Mutating a minibinder against a Streptomyces Ig-like domain-containing protein

The target was an Ig-like domain-containing protein from Streptomyces, possibly a single domain of it: MVLLLAAALLAWQQLPSAELAVTEVTVTVHPDELGCDGTAEVIAVVLTNGAAGSLRYRWLRSDGTDSGELRERVRAGQREVRLPLLWRFHGTGTHRARAMLDLEPGRRSASTTFTYRCR

The starting binder had 77 residues: DEEEELFSFNPGDFLNSSENMTTEDFFSRFMKRYEEYLKKHGKKSKKVEEQFERRVKNFQRMLEYEKEQEEEERRRQ

Computed backbone of the complex, before any changes:
């Protein structure tokens, strides 16, 4: 009886409330300046607490488009997730673009900007 | 197809300006193109209406985010 109660207490103390949580989001782009018919490679690096779960996210672009809701599985022990966005431009002109990430959980947002320039 | 063209977004379609186009500039030009579409066709499909509403919400979300970033940067200076 006593040994079973001690084991249960130890097991209960080993059950922290481990929900997937985002600790940091950084968004970068390559290249910073894009030439004619170029593609911007946007990467969000999402740091997490090591809990397993599913990241729900949405990319928004300064041209008014969005990716819809996307999901990325996070494994237990995984603390970094990379979320890509490829954005191709066409035509002549100059345009300051922004790619913005909306994340759940935590309702976090992060973004980066870059320039498209084609004469 | 004109519906596809309306929501097809190419920076080249806005050229003849030497200025850097901003999110607000894109939103304004999108609204103008949508008005021209409605005048030409007189009615809209459910698909076009849904895409319009989605695009407007996205522009508004982006513009609000950009305002917050500008205010935050201003506070640091």
């Amino acid at each position: 009886m006593v040994l079973l109660l001690a084991a249960a207490l130890l097991a209960w103390q080993q059950l922290p409330s481990a929900e997937l949580a985002v600790t940091e989001v950084t968004v970068t782009v390559h290249p910073d300046e894009l030439g004619c018919d170029g593609t911007a490679e946007v990467i969000a690096v999402v740091l997490t607490n090591g809990a397993a779960g599913s990241l729900r996210y949405r990319w928004l672009r300064s041209d008014g488009t969005d990716s819809g809701e996307l999901r990325e599985r996070v494994r237990a022990g995984q603390r970094e997730v990379r979320l890509p966005l490829l954005w191709r431009f066409h035509g002549t002109g100059t345009h300051r673009a922004r790619a913005m990430l909306d994340l759940e959980p935590g309702r976090r947002s992060a973004s980066t900007t870059f320039t498209y320039r084609c004469r | 197809d004109e519906e596809e063209e309306l929501f097809s977004f190419n920076p080249g379609d806005f050229l003849n300006s030497s200025e850097n186009m901003t999110t607000e500039d894109f939103f304004s030009r999108f609204m103008k193109r949508y008005e021209e579409y409605l005048k030409k066709h007189g009615k809209k499909s459910k698909k076009v209406e849904e895409q319009f509403e989605r695009r407007v919400k996205n522009f508004q979300r982006m513009l609000e985010y950009e305002k917050e970033q500008e205010e935050e940067e201003r506070r640091r200076q």

The site covered several target strands, including Leu60, His95, Arg98 and Met100, and the target loop from Ser62 to Gly68. The binder's third helix made most of the initial contacts. All structures and outcomes here came from structure prediction, so real binding may differ. Each round mutated the incumbent, the best design so far, and was judged against it.

Round 1 changed Asp1 to Ser and Ser18 to Thr, and predicted binding stayed about the same. Binder position 1 had no lasting contact either way, and Thr18 only grazed target Thr94. The starting design remained the incumbent.

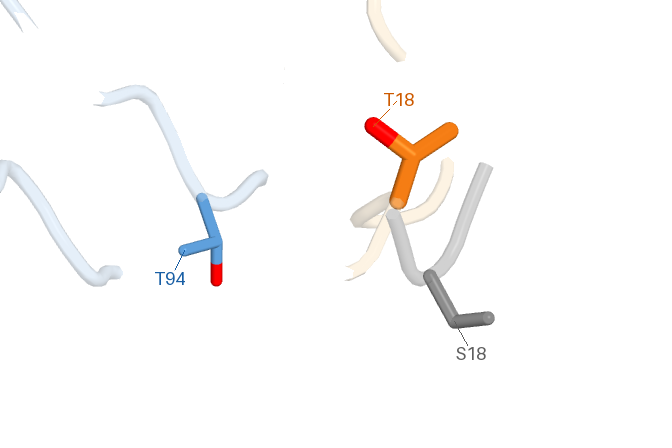
Ser18 to Thr near target Thr94, with the old side chain in gray, the new one in orange and the target in blue. Dashes in these pictures mark polar contacts in a single prediction; a bond that most other predictions lack is treated as absent in the text.

In round 2, Phe9 to Asn, Phe26 to Asn and Met62 to His were predicted to be tolerated, without gain, and were not kept. Binder position 9 moved from target Asp63 to Thr65, and position 26 traded target His95 for a hydrogen bond to the Ser62 backbone. The new histidine lost target Ser62 and Arg98 but hydrogen-bonded to the target's Arg61 backbone, so polar bonds may have offset lost packing.

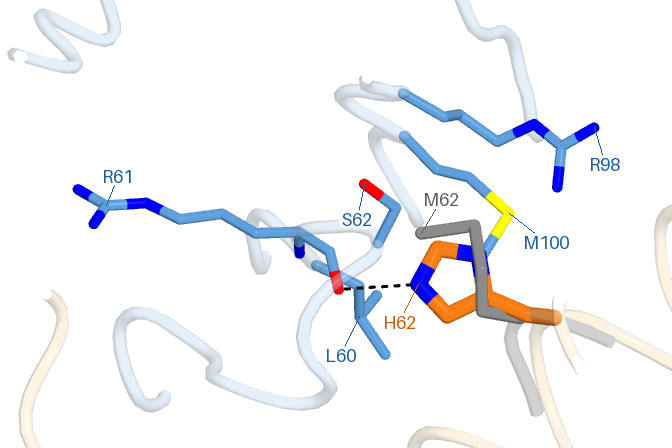
Met62 to His among target Leu60, Arg61, Ser62, Arg98 and Met100.

Round 3 tried Pro11 to Tyr and Met62 to Leu, with little change in expected affinity. The tyrosine gave up proline's contact with target Phe89, while the leucine retained target Leu60, Ser62 and Met100, apparently enough of methionine's footprint. The incumbent stayed.

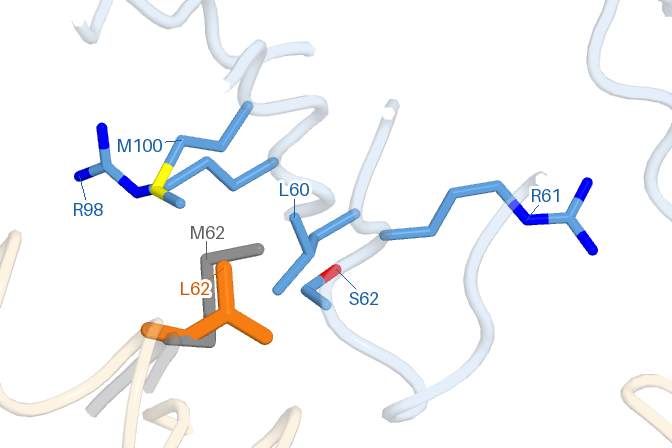
Met62 to Leu among target Leu60, Arg61, Ser62, Arg98 and Met100.

Phe9 to Leu, Phe26 to Met and Arg54 to Lys, in round 4, roughly matched the incumbent in silico and were not adopted. The leucine still rested on target Asp63, the methionine reached target Ser62 and Asp63 as well as His95, and the lysine preserved the salt bridge to target Asp66. Each retained its predecessor's hydrophobicity or charge.

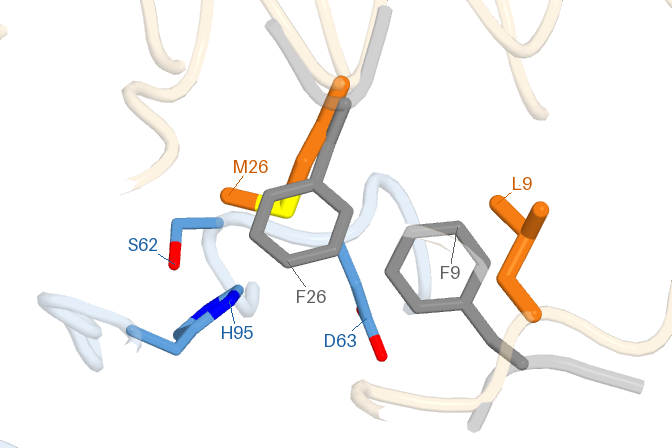
Phe26 to Met and Phe9 to Leu beside target Ser62, Asp63 and His95.

Round 5 combined Phe9 to Leu, Asn10 to Lys and Arg55 to Glu, and predicted binding was far weaker. The variant could not be placed reliably. The leucine had been tolerated before and the asparagine had only brushed target His90, whereas the arginine had hydrogen-bonded to the target's Gly64 backbone. Glutamate beside that acidic loop was therefore a plausible, unproven cause.

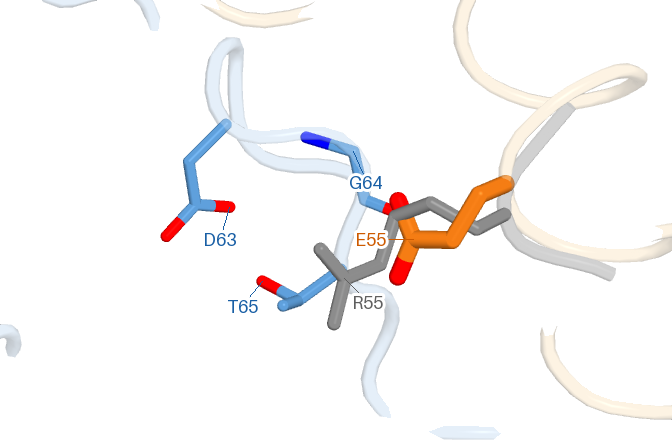
Arg55 to Glu, overlaid on the earlier pose, near target Asp63, Gly64 and Thr65.

Leu15 to Tyr and Met21 to Leu left predicted binding essentially unchanged in round 6, and neither was kept. Both positions had merely skimmed the target strand around Thr94. Afterwards the tyrosine had no stable contact and the leucine remained peripheral.

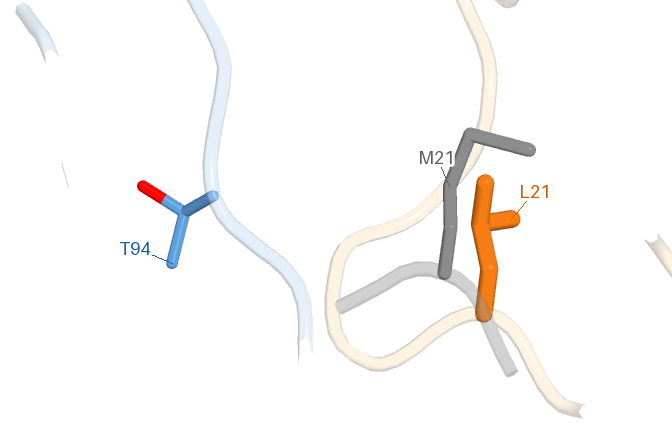
Met21 to Leu near target Thr94.

Round 7 introduced Pro11 to Trp, Phe59 to Leu and Glu66 to Trp, which were expected to reduce affinity. The binder shifted, and its position 11 went from target Phe89 to Asp63. The smaller leucine held target Gly64 but lost Asp63, while binder Trp66 lay against target Arg98 without the former salt bridge. Any of these could have contributed.

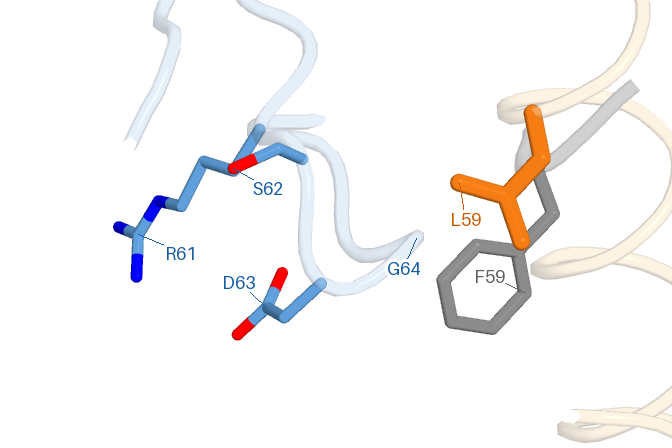
Phe59 to Leu beside target Arg61, Ser62, Asp63 and Gly64.

With Phe59 to Arg, Arg61 to Leu and Tyr65 to Met, round 8 underperformed severely in silico. No dependable binding arrangement emerged. Leucine could not reproduce the arginine's salt bridge to target Asp102 or hydrogen bond to Ser109, and methionine lacked tyrosine's hydroxyl for bonding to target Ser111. The ring against target Asp63 and Gly64 was gone too.

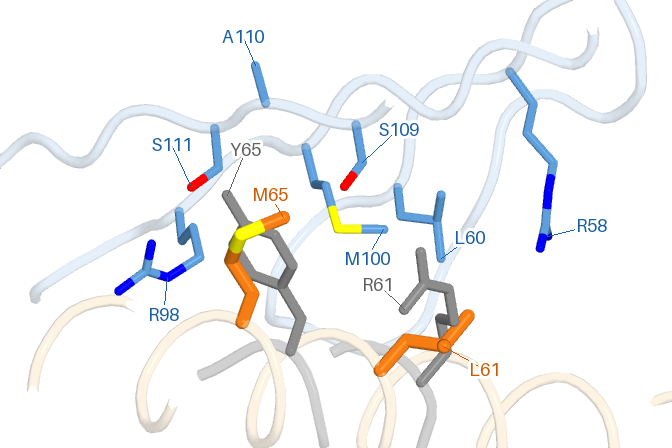
Tyr65 to Met and Arg61 to Leu near target Leu60, Met100, Ser109 and Ser111.

Round 9 brought Phe26 to Leu, Phe59 to Asn and Tyr65 to Gln, together predicted to weaken binding greatly. Binder position 26 moved from target His95 to Ser62 and Asp63. The asparagine lost hold of the target loop, and the glutamine touched target Met100 and Ser111 without tyrosine's hydrogen bonds. Small or flexible polar groups seemed poor substitutes for these two rings.

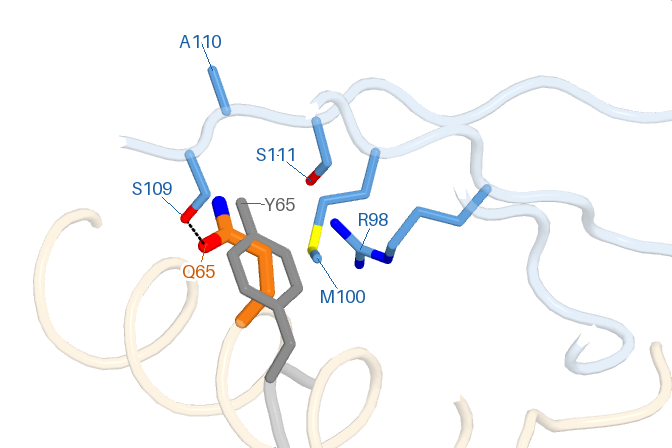
Tyr65 to Gln near target Arg98, Met100, Ser109 and Ser111.

Round 10 paired Gly12 to Phe with Phe26 to Leu, and predicted binding was stronger. Glycine had hardly reached the target, but the phenylalanine nestled against target Asp63, Trp87, Phe89, His95 and Ala97, with a backbone hydrogen bond to His95. The pose shifted, binder Asn16 paired backbones with target Thr94, and binder position 26 left target His95 for Ser62. Covering an aromatic patch was the likeliest explanation, though neither mutation was tested alone. This became the incumbent.

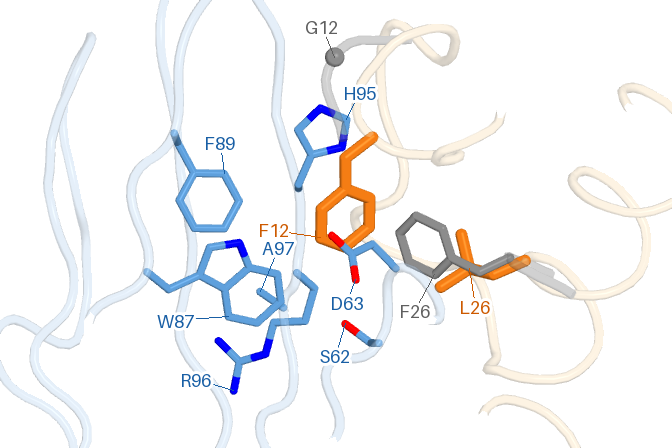
Gly12 to Phe and Phe26 to Leu near target Ser62, Trp87, Phe89 and His95, with the old binder overlaid on the new pose.

In round 11, Ser18 to Thr, Thr23 to Ile and Glu49 to Lys were expected to enhance affinity, and all were carried forward. The new threonine kept the hydrogen bonds that serine by then made with target Thr94 and His95, adding packing on His95 and a bond to the Arg96 backbone. The isoleucine exchanged a hydrogen bond to target Arg98 for packing against it and Ser62, while position 49 stayed out of the interface. Ser18 to Thr had brought no gain in round 1, so any benefit here may have depended on the shifted pose.

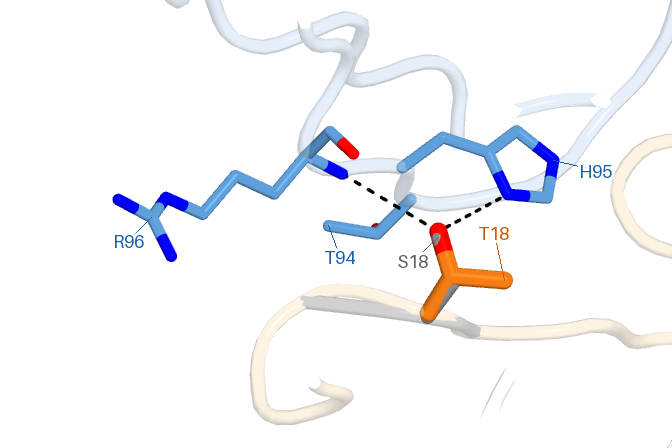
Ser18 to Thr beside target Thr94, His95 and Arg96.

Round 12 tested Ser17 to Tyr, Phe59 to His and Arg61 to Asn, a set predicted to be highly damaging. Its position on the target was uncertain. The serine had bonded to the target's Thr94 backbone, the phenylalanine had covered target Asp63 and Gly64, and the arginine had paired with target Asp102, a salt bridge that neutral asparagine could not form.

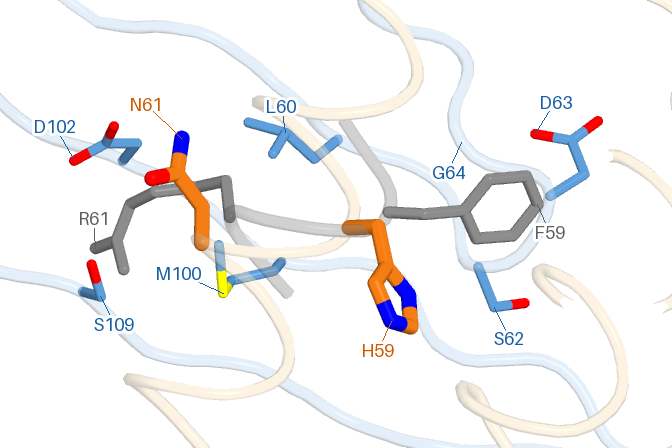
Arg61 to Asn and Phe59 to His near target Asp63, Gly64, Asp102 and Ser109.

Glu19 to Ile and Thr22 to Leu underperformed in silico in round 13. The isoleucine gave up a salt bridge to target Arg117 and settled along target Arg96 to Arg98, and the leucine also met Arg96. The binder shifted, gaining hydrogen bonds to target Thr94, but its Asn10 and Pro11 left target Asp63. The added packing apparently did not repay those losses.

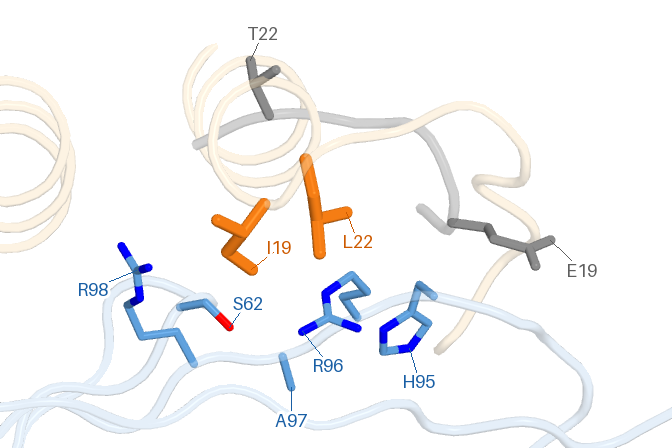
Glu19 to Ile and Thr22 to Leu near target Arg96, Ala97 and Arg98, with the old binder overlaid on the new pose.

Round 14 made Asn58 to Ser and Tyr65 to Trp, and predicted binding was weaker. Asparagine had hydrogen-bonded to target Gly64 and Asp66, which the shorter serine scarcely reached. Tryptophan retained most of tyrosine's packing but not its hydrogen bond to target Ser111. Binder Arg54 also lost its salt bridge to target Asp66.

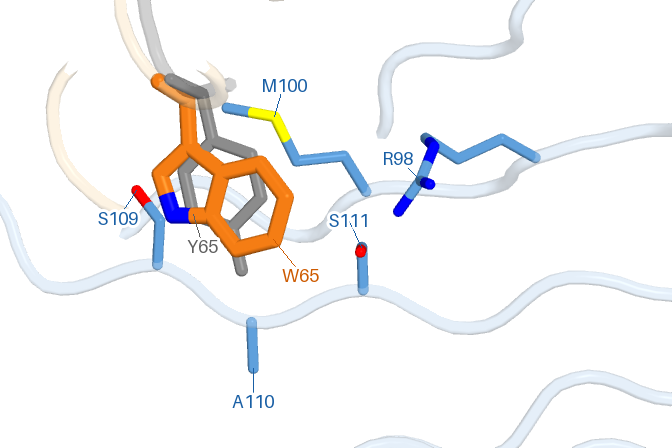
Tyr65 to Trp near target Met100, Ser109, Ala110 and Ser111.

In round 15, Leu15 to Met, Arg55 to Glu and Phe59 to Glu were expected to reduce affinity sharply. No credible complex was predicted. Binder position 15 had been marginal, but both glutamates replaced residues lying on target Gly64, suggesting repulsion from the target's nearby Asp63 and Asp66.

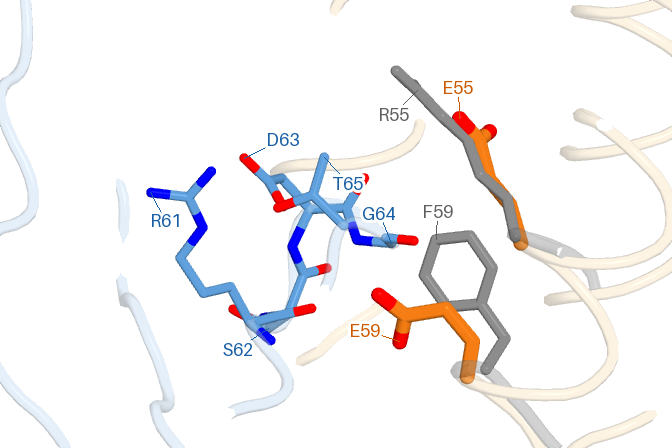
Arg55 to Glu and Phe59 to Glu, overlaid on the earlier pose, near target Asp63, Gly64 and Thr65.

Round 16 combined Arg55 to Glu with Tyr65 to Thr, and predicted binding was much weaker. Placement was again unreliable. Besides the charge reversal near target Gly64, threonine was probably too short to replace tyrosine across target Met100 and Ser109 to Ser111.

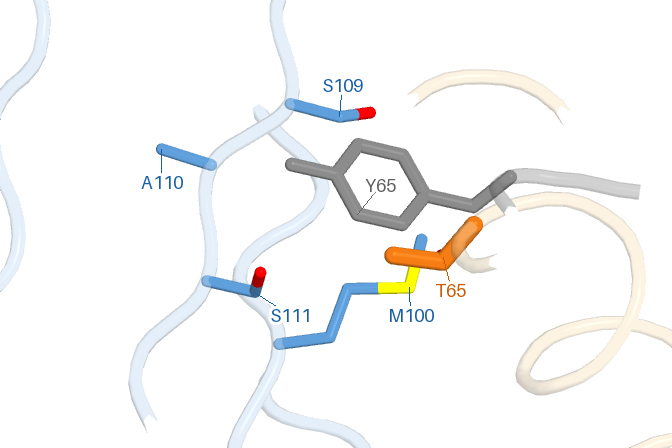
Tyr65 to Thr, overlaid on the earlier pose, near target Met100, Ser109, Ala110 and Ser111.

The best design was the round 11 incumbent, carrying Gly12 to Phe, Ser18 to Thr, Thr23 to Ile, Phe26 to Leu and Glu49 to Lys. It far outperformed the start in silico and had a confidently predicted interface: DEEEELFSFNPFDFLNSTENMTIEDLFSRFMKRYEEYLKKHGKKSKKVKEQFERRVKNFQRMLEYEKEQEEEERRRQ

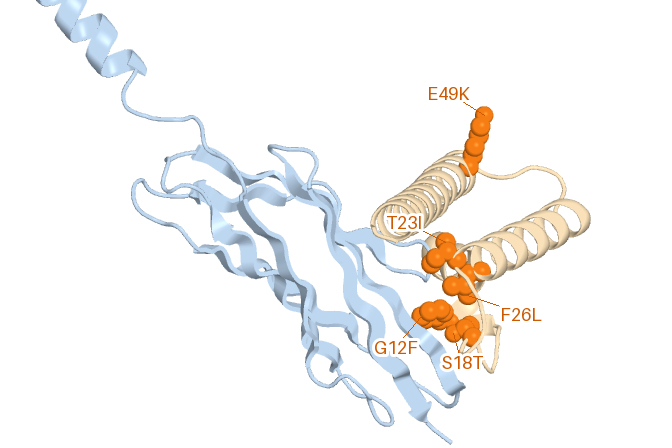
The whole final complex, with the target in pale blue, the binder in pale orange and side chains that differ from the start as orange spheres.

Since mutations always came in groups, preferences at single positions were inferences. In the binder's loop, the predictions favored an aromatic residue at 12 against target Trp87, Phe89 and His95, a small hydroxyl-bearing residue at 18 along target Thr94 to Arg96, and an acid at 19 for target Arg117. Aliphatic residues at binder positions 23 and 26 suited the surface around target Ser62.

On the third helix, they favored a positive charge at 54 and Asn58 for target Asp66, Arg55 and Phe59 over target Gly64, Arg61 for target Asp102, and Tyr65 for both packing on target Met100 and hydrogen bonding to Ser111. Binder Glu66 supplied a salt bridge to target Arg98, while position 62 accepted Met, Leu or His in the starting design. The predictions disfavored acids facing the target's acidic loop, hydrophobic replacements for salt-bridging residues, and every combination that removed the binder's Phe59 or Tyr65.